The target is a DUF3247 domain-containing protein from Rhodanobacteraceae.

Target sequence: MSKQAPRICTTDADVGRLETLISQLPAHGRVVLSLRNGTTYTGVVKVRASTQVFRDPQGEEGINAVITLESPAAPHGAWNLWLDQVEHVEHLDSGLGGEN

Starting antibody Fv, with heavy (HC) and light (LC) chains each numbered sequentially: VH: QVQLQQSGPGLVKPSQTLSLTCTVAGGSISSGDYSWSWIRQPAGKGLEWIGRIHYDGSTDYNPSLKSRVTISVDTSKNQFSLRLSSVTAEDTAVYYCARLGGGYGNPLQGFDVWGKGTTVTVSS VL: AIRMTQSPSSLSASVGDRVTITCQASQDTLGALNWYQQKPGKAPKLLIYVANRLHTGVPSRFSGSGFGTDFTFTISSLQPEDIATYYCQQTWYLPFTFGQGTKLEIK

Modelled complex:
């Protein structure tokens, strides 16, 4: 039984990019994710994402992953994001808010 | 260019319900890109966040006011509204509607668009 | 609720001076710290978000820095039009909370 996703990755390059993003998103990591559409999401990684098999709306099988970011101000306390849409990961640390 | 247009009465009697409406011009509530808040400021004092609403009607309220506040949305009129029940003189303030940037996705952009404010006086 | 404490409550400075205002949160806001300018009779205006990012159209003399619980807002060279009250605000935890404000006047 296949889970559904709005989009899937089918090439080795695209799947490899998902795995690279996952490696940047350890559980409990404090991050800002920038999406391809220019929006950003801030939160704490709940659990490390993993790639899974999904079907897209056309019934084609491929790979994607969901990341959950905990954020108290988010609706229902968390953001759930598809990693194929993530452009950039910024890690927050004790030095955030430096001079610029 | 998005603007927030406020309407509602400026004088309310004690124990009555304060009712204000904010109309979004130049943008759309139904898009889901933003959340919509009410914020108040007593004369000469600081700002207090009252609560927010999303396009789908989901709300969050300041616990200090939760028992008395209702925020609602009418996406067909591109409006959201505040009702504050059982008002007292302590509810006298300027009331602002404001937009929080980034819709569901970006709570970190701050309140980037504000209404001009409605001065509400609670007096007999 | 997260308490936001600004210092000083008021200050006077001359045109051209460097002005610094601080804001302390009662707990870590993970960088979700904004600064607003409010002139008399007007709604607040967003200047800085995420501690150090300038909102569109805001002059570069305004800046912010800080992390954790301690944040700083700076005007590098004070201008006459900068007379206002300045507020910090956190948007990480509900309810969203503001500092008590800092009133800035020109000598």
């Amino acid at each position: 039984m296949s889970k559904q996703a709005p989009r899937i990755c089918t090439t080795d390059a695209d799947v490899g990019r998902l795995e690279t993003l996952i490696s940047q998103l350890p559980a409990h990591g404090r991050v800002v994710l920038s999406l391809r559409n220019g929006t950003t999401y801030t939160g704490v990684v709940k659990v490390r994402a993993s790639t899974q098999v999904f079907r897209d709306p056309q019934g084609e099988e491929g790979i994607n992953a969901v990341i959950t970011l905990e954020s108290p101000a988010a609706p229902h306390g968390a953001w759930n994001l598809w990693l194929d849409q993530v452009e950039h990961v910024e890690h927050l640390d004790s030095g955030l808010g430096g001079e610029n | 260019q998005v603007q927030l247009q406020q309407s509602g009465p400026g004088l309310v009697k004690p124990s009555q319900t304060l009712s204000l409406t904010c109309t979004v011009a130049g943008g759309s509530i139904s898009s889901g890109d933003y959340s919509w808040s009410w914020i108040r400021q007593p004369a000469g004092k600081g700002l207090e966040w009252i609560g927010r609403i999303h396009y789908d009607g989901s709300t969050d309220y300041n616990p200090s006011l939760k028992s008395r506040v209702t925020i609602s949305v009418d996406t067909s009129k591109n409006q959201f509204s505040l009702r504050l029940s059982s008002v007292t003189a302590e509810d006298t303030a300027v009331y602002y509607c404001a937009r929080l940037g980034g819709g569901y996705g970006n709570p970190l952009q701050g309140f980037d668009v504000w209404g001009k404010g409605t001065t509400v006086t609670v007096s007999s | 609720a997260i308490r936001m404490t600004q210092s000083p409550s008021s200050l006077s400075a001359s045109v051209g001076d460097r002005v610094t205002i601080t804001c302390q949160a009662s707990q870590d806001t993970l960088g979700a710290l904004n600064w607003y300018q409010q002139k008399p009779g007007k709604a607040p205006k967003l200047l800085i978000y995420v501690a150090n990012r300038l909102h569109t159209g805001v002059p570069s003399r305004f800046s912010g820095s800080g992390f954790g619980t301690d944040f700083t807002f700076t005007i590098s060279s004070l201008q006459p039009e900068d007379i206002a009250t300045y507020y910090c605000q956190q948007t990480w935890y509900l309810p969203f909370t503001f500092g008590q404000g800092t009133k800035l006047e020109i000598k």

All structures and binding outcomes here are computed predictions, not measurements.

## Mutant 1

LC p.Gly31Ile: predicted binding improves greatly over the starting design. The CDR-L1 glycine has no steady contact, whereas isoleucine packs against target Val32. Pairing two branched hydrophobic side chains probably buries surface that this design otherwise leaves open. The mutant becomes the running best.

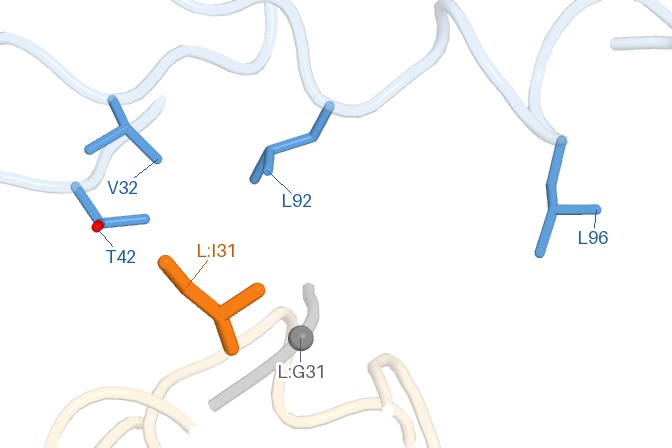
LC p.Gly31Ile near target Val32 and Thr42, with the old side chain gray, the new orange and the target blue. Only one of the repeated predictions is pictured each time, with dashes for its possible hydrogen bonds; the discussion ignores those that don't recur across predictions.

## Mutant 2

Binding-wise, the variant with HC p.Gly105Glu, HC p.Gln109Gly and LC p.Leu94Met is predicted to be impaired. In CDR-H3, Gln109's hydrogen bond to the target Thr40 backbone disappears, and Glu105 only grazes target residues 39–41. LC Met94 meets target Ala73 as leucine does. The lost bond is a plausible cause, though not an isolated one.

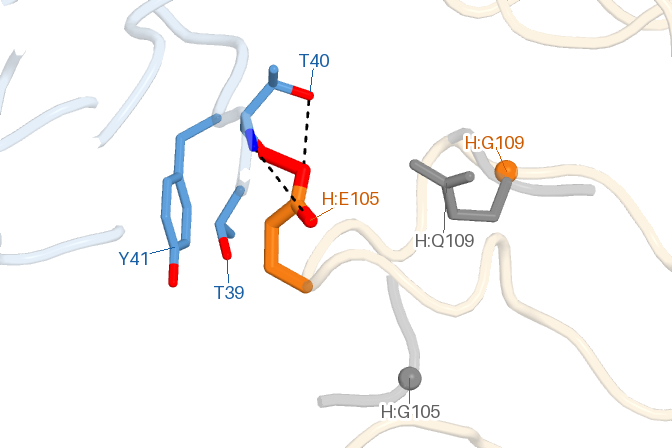
HC p.Gly105Glu and p.Gln109Gly by target Thr39, Thr40 and Tyr41, with the old binder overlaid on the new pose.

## Mutant 3

Predicted binding with HC p.Gly102Arg, HC p.Leu108Ile and LC p.Leu30Asp worsens sharply. Beforehand, HC Gly102 skims target Thr39, HC Leu108 rests on target Thr42, and LC Leu30 on target Leu92. The mutant cannot be placed reliably, so its contacts offer no explanation.

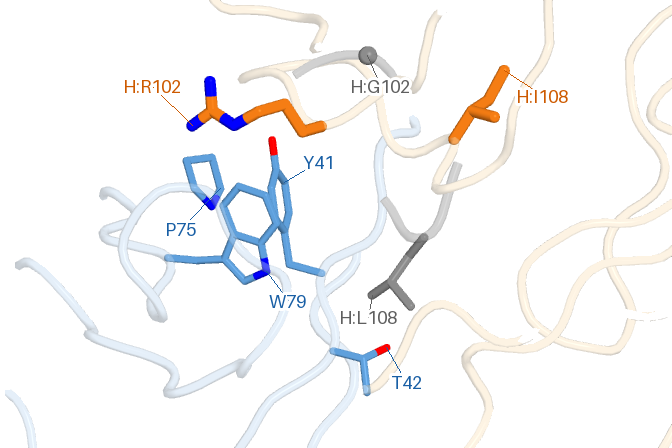
HC p.Gly102Arg and p.Leu108Ile overlaid on the earlier pose, near target Thr42 and Trp79.

## Mutant 4

The variant with HC p.Gly103Leu, HC p.Pro107Ser and LC p.Leu30Tyr is compared with the running best, and its modelled binding is judged far worse. It has no dependable pose. At stake are HC Gly103's backbone hydrogen bond to target Tyr41, HC Pro107's packing against target Ala73 and Trp79, and LC Leu30's contact with target Leu92. Replacing both glycine and proline may reshape CDR-H3.

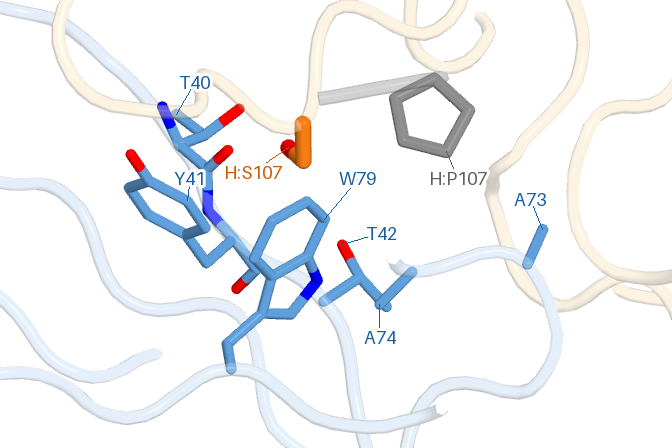
HC p.Pro107Ser overlaid on the earlier pose, near target Tyr41, Ala73 and Trp79.

## Mutant 5

The thing to know about HC p.Gly32Arg plus HC p.Gly105Val is that they weaken the predicted interaction. Neither residue at CDR-H1 position 32 engages the target steadily. HC position 105 trades a faint touch on target Trp79 for a backbone hydrogen bond to target Tyr41, so the contacts don't explain the decline.

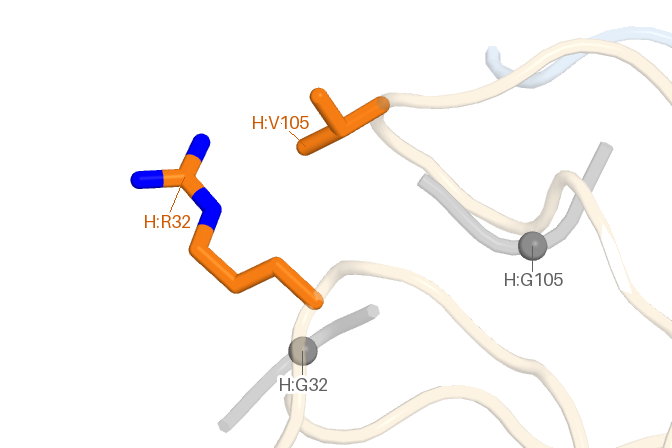
HC p.Gly105Val and p.Gly32Arg, with the old binder overlaid on the new pose and no target residue close enough to draw.

## Mutant 6

HC p.Gly105Val, LC p.Ile31Pro and LC p.Arg53Tyr: predicted binding deteriorates badly versus the running best. HC Val105 again bonds through its backbone to target Tyr41. LC position 31 shifts from target Val32 to Thr42, and CDR-L2 Tyr53 retains little of arginine's packing against target Thr40. Proline may also constrain CDR-L1 unfavorably.

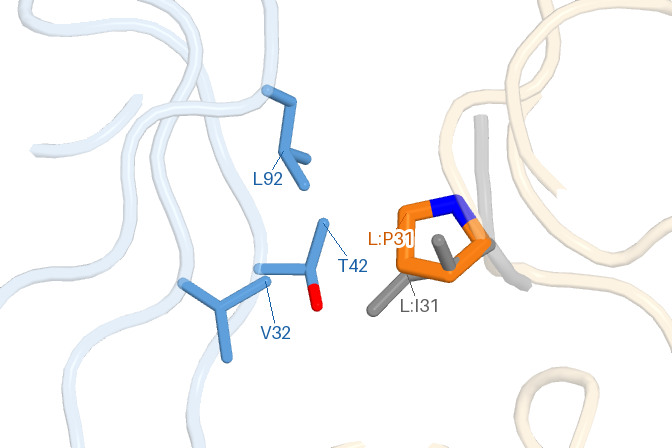
LC p.Ile31Pro near target Val32, Thr42 and Leu92.

## Mutant 7

Binding-wise, the HC p.Gly103Phe and LC p.Arg53Asn variant is predicted to be severely impaired. HC position 103 loses its backbone bond to target Tyr41 and merely brushes target Thr39. LC Asn53, perhaps too short, loses target Thr40. LC Leu30 gains packing against target Arg30, evidently without compensating.

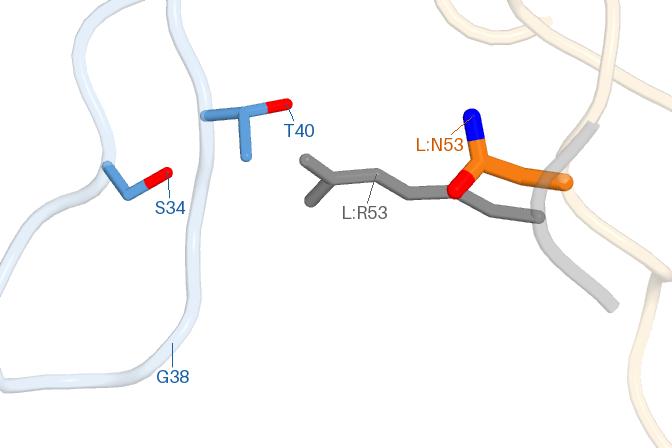
LC p.Arg53Asn near target Ser34, Gly38 and Thr40.

## Mutant 8

Predicted binding with HC p.Leu100Gly and HC p.Asn106Thr improves, and both carry forward. HC position 100 has no steady contact either way. HC Thr106 gives up asparagine's hydrogen bond to the target Thr40 backbone and most of its packing against target Tyr41 and Trp79.

The gains lie elsewhere: HC Pro107 picks up target Thr39, LC Leu30 target Arg30, and LC Phe67 target Asp93. The pair may let CDR-H3 settle differently.

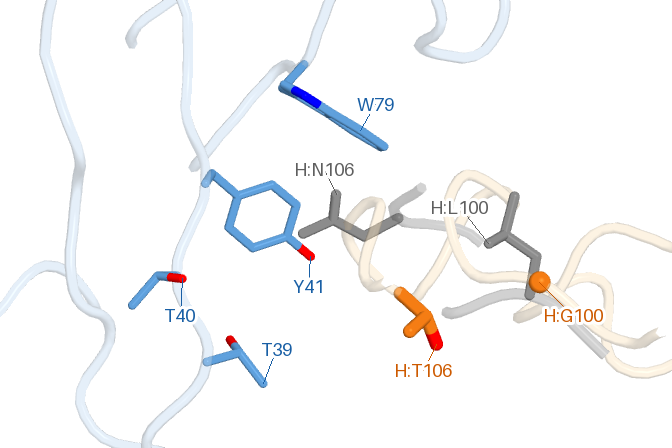
HC p.Asn106Thr and p.Leu100Gly, with target Thr40, Tyr41 and Trp79.

## Mutant 9

Set against the running best, the LC p.Leu30Phe variant is judged worse in predicted binding. Leucine contacts target Arg30, Thr42 and Leu92. Phenylalanine swaps Thr42 for target Val44, and LC Phe67 loses target Asp93. The rigid ring probably fits this spot less comfortably.

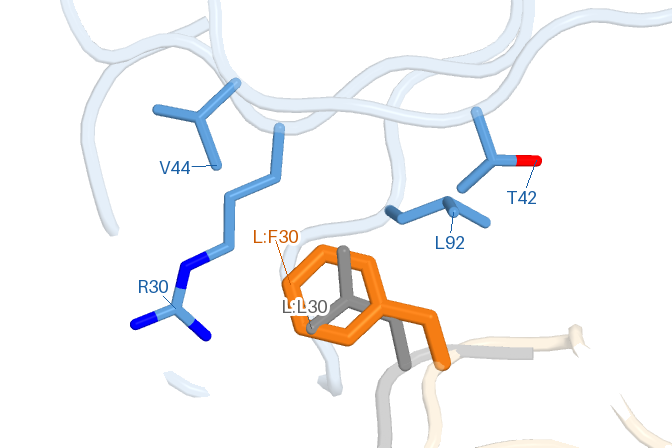
LC p.Leu30Phe among target Arg30, Thr42, Val44 and Leu92.

## Mutant 10

The thing to know about HC p.His54Phe, LC p.Ala32Met and LC p.Thr91Asp is that together they strengthen the predicted interaction. All three carry forward.

CDR-H2 Phe54 packs against target Pro75, which histidine only grazes; aromatic faces generally suit proline rings. LC Met32 reaches target Thr42 where alanine has no steady contact, while LC Ile31 and Trp92 let go of that threonine. LC position 91 still just skims target Ala73, and HC Tyr104 gains a hydrogen bond to target His76. No single substitution can claim the credit.

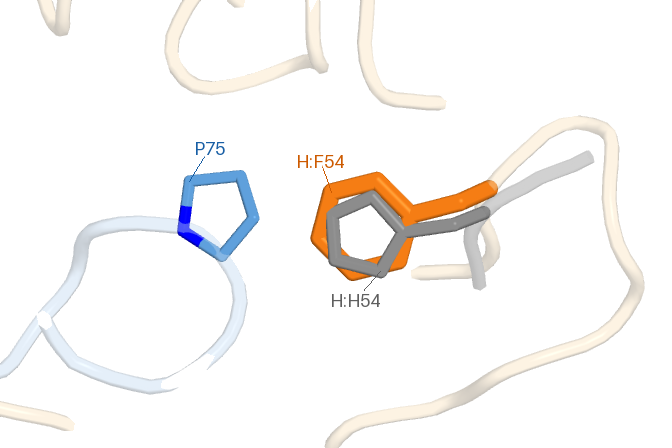
HC p.His54Phe beside target Pro75.

## Mutant 11

HC p.Thr106Leu and HC p.Pro107Phe: predicted binding deteriorates steeply versus the running best. HC Thr106 hardly touches target Tyr41 and Trp79, but HC Pro107 lies along the target strand at Thr39, Thr40 and Tyr41. Losing that compact ring may be the problem, although the mutant yields no reliable pose to check.

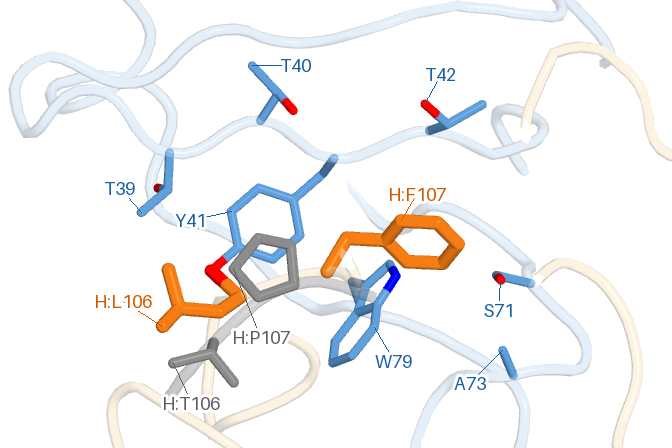
HC p.Pro107Phe and p.Thr106Leu, with target Thr39, Thr40, Tyr41 and Trp79.

## Mutant 12

Binding-wise, the HC p.Phe54Tyr and LC p.Ile31Gly variant is predicted to be essentially unchanged, so the running best stays. HC Tyr54 keeps the target Pro75 contact. LC Gly31 loses target Val32, while LC Trp92 regains target Thr42. Isoleucine may matter less with LC Met32 next door, or the two substitutions may offset each other.

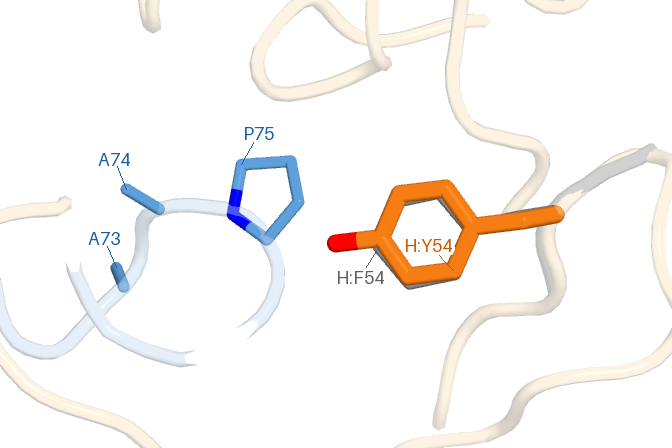
HC p.Phe54Tyr beside target Ala73, Ala74 and Pro75.

## Mutant 13

Predicted binding with HC p.Tyr104Leu worsens. This CDR-H3 tyrosine packs against target Pro75 and hydrogen-bonds to target His76, and leucine keeps neither contact. The site appears to reward a long aromatic side chain with a polar tip.

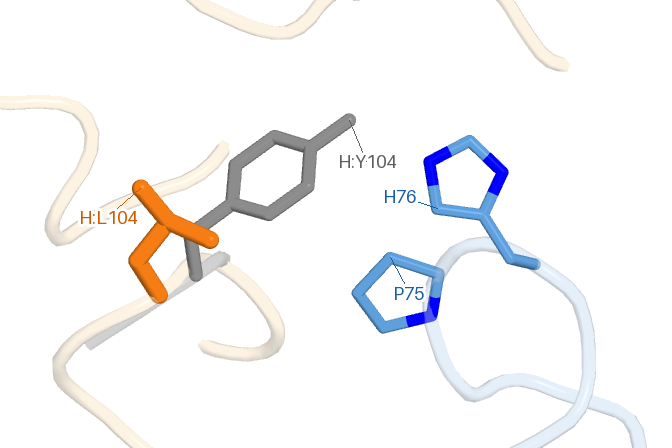
HC p.Tyr104Leu beside target Pro75 and His76.

## Mutant 14

The LC p.Tyr93Phe variant is judged about equivalent to the running best in modelled binding, and is not adopted. Either CDR-L3 ring rests on target Pro72, suggesting that the hydroxyl contributes little.

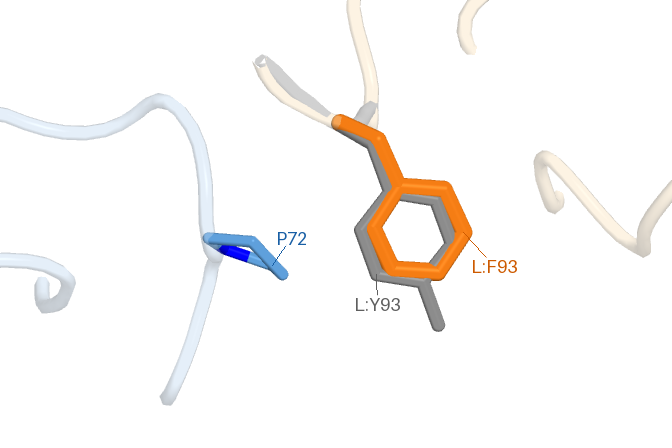
LC p.Tyr93Phe beside target Pro72.

## Mutant 15

The thing to know about LC p.Leu30Arg, p.Ile31Gln and p.Arg53Lys is that they leave the predicted interaction about where it is. LC Arg30 keeps target Thr42 but puts a positive charge near target Arg30. LC Gln31 exchanges target Val32 packing for a hydrogen bond to target Thr42, and LC Lys53 only brushes target Gly38 and Thr40.

Meanwhile, HC Tyr104 adds packing against target His76, and LC Trp92 trades target Val44 for Thr42. Gains and losses may cancel, and nothing carries forward.

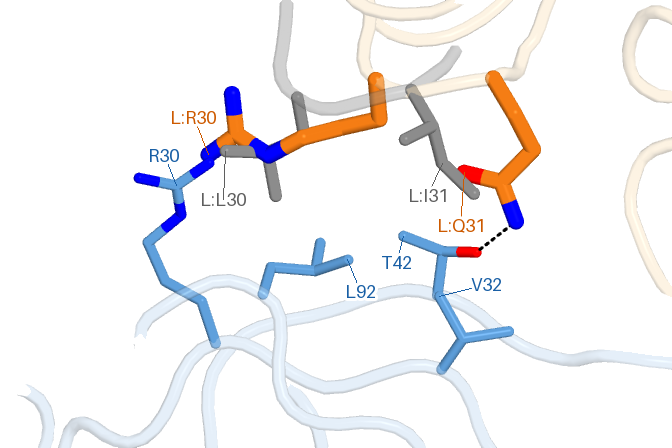
LC p.Leu30Arg and p.Ile31Gln near target Arg30, Val32 and Thr42.

## Mutant 16

LC p.Leu30Thr: predicted binding holds roughly steady versus the running best, which keeps leucine. The smaller threonine retains target Leu92 but loses target Arg30 and Thr42. HC Tyr104 and LC Trp92 adjust as in the previous mutant, possibly making up the difference.

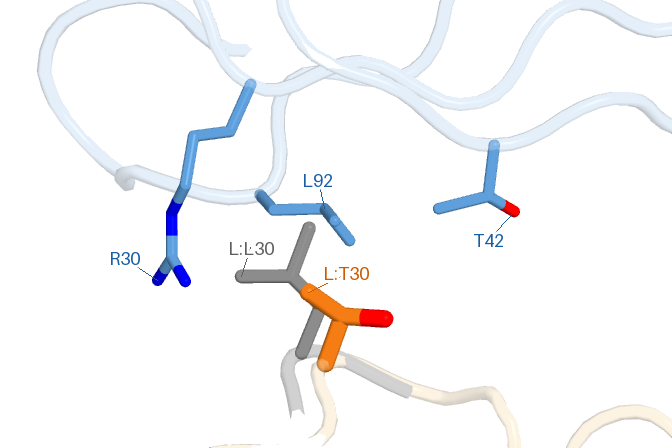
LC p.Leu30Thr near target Arg30, Thr42 and Leu92.

## Mutant 17

Binding-wise, the HC p.Leu108Val and LC p.Leu94Lys variant is predicted to be heavily impaired. The shorter HC Val108 keeps target Ala73 but misses Trp79. LC Lys94 leaves target Ala73 and only grazes Pro72 and Ala74, a nonpolar stretch that probably suits a charge poorly. LC Leu30 also loses target Thr42.

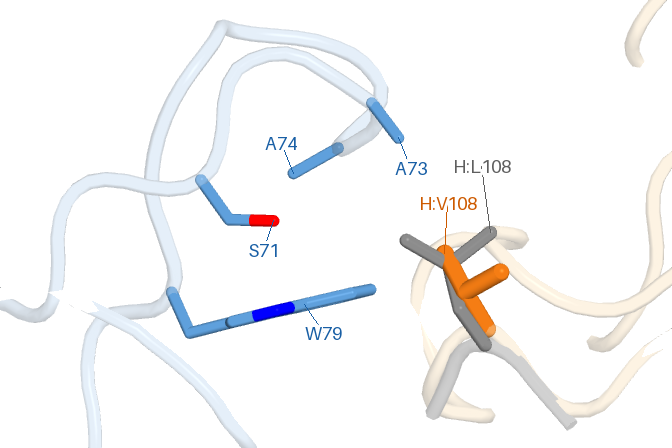
HC p.Leu108Val near target Ala73 and Trp79.

## Mutant 18

Predicted binding with HC p.Arg52Tyr and HC p.Gly103Phe worsens greatly. CDR-H2 Tyr52 loses arginine's hydrogen bond to the target Ala73 backbone. HC Phe103 packs against target Pro75, which glycine only skims, but HC Phe54 and Tyr104 both lose that proline, and Tyr104's bond to target His76 goes too. The new ring may displace the established ones.

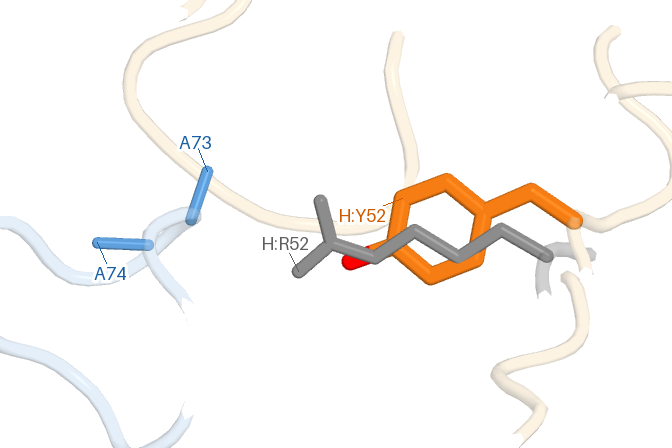
HC p.Arg52Tyr beside target Ala73 and Ala74.

## What the predictions favor

The overall best is mutant 10, predicted to bind far better than the start, with a confidently modelled interface. It carries HC p.His54Phe, p.Leu100Gly and p.Asn106Thr, plus LC p.Gly31Ile, p.Ala32Met and p.Thr91Asp.

Final sequence: VH: QVQLQQSGPGLVKPSQTLSLTCTVAGGSISSGDYSWSWIRQPAGKGLEWIGRIFYDGSTDYNPSLKSRVTISVDTSKNQFSLRLSSVTAEDTAVYYCARGGGGYGTPLQGFDVWGKGTTVTVSS VL: AIRMTQSPSSLSASVGDRVTITCQASQDTLIMLNWYQQKPGKAPKLLIYVANRLHTGVPSRFSGSGFGTDFTFTISSLQPEDIATYYCQQDWYLPFTFGQGTKLEIK

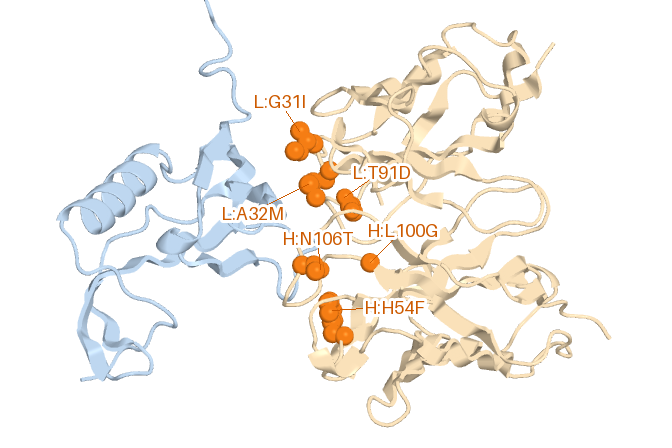
The final complex, with the target pale blue, the binder pale orange and the substituted side chains as orange spheres.

Around the target's Pro72–His76 loop, the predictions favor aromatics at HC 54, HC 104 and LC 93 against the prolines, with hydrophobic HC Leu108, LC Leu94 and LC Phe96 against target Ala73. That alanine's backbone hydrogen-bonds to HC Arg52 and to the backbone of LC Trp92, a residue that also covers target Gly43, Val44, Ser71 and Pro72.

Along the strands, they favor compact HC Pro107 on target residues 39–41, long LC Arg53 on target Thr40, hydrophobic LC Ile31 and Met32 on target Val32 and Thr42, and acidic LC Asp28 salt-bridged to target Arg30. LC Leu30 and framework Phe67 cover target Leu92, and LC positions 30 and 31 tolerate some variety.

The predictions argue directly against phenylalanine at LC 30 and leucine at HC 104. On evidence from combined substitutions only, they also discourage bulk at HC 103, replacing HC Arg52, Gly105 or Pro107, shortening HC Leu108, and putting lysine at LC 94.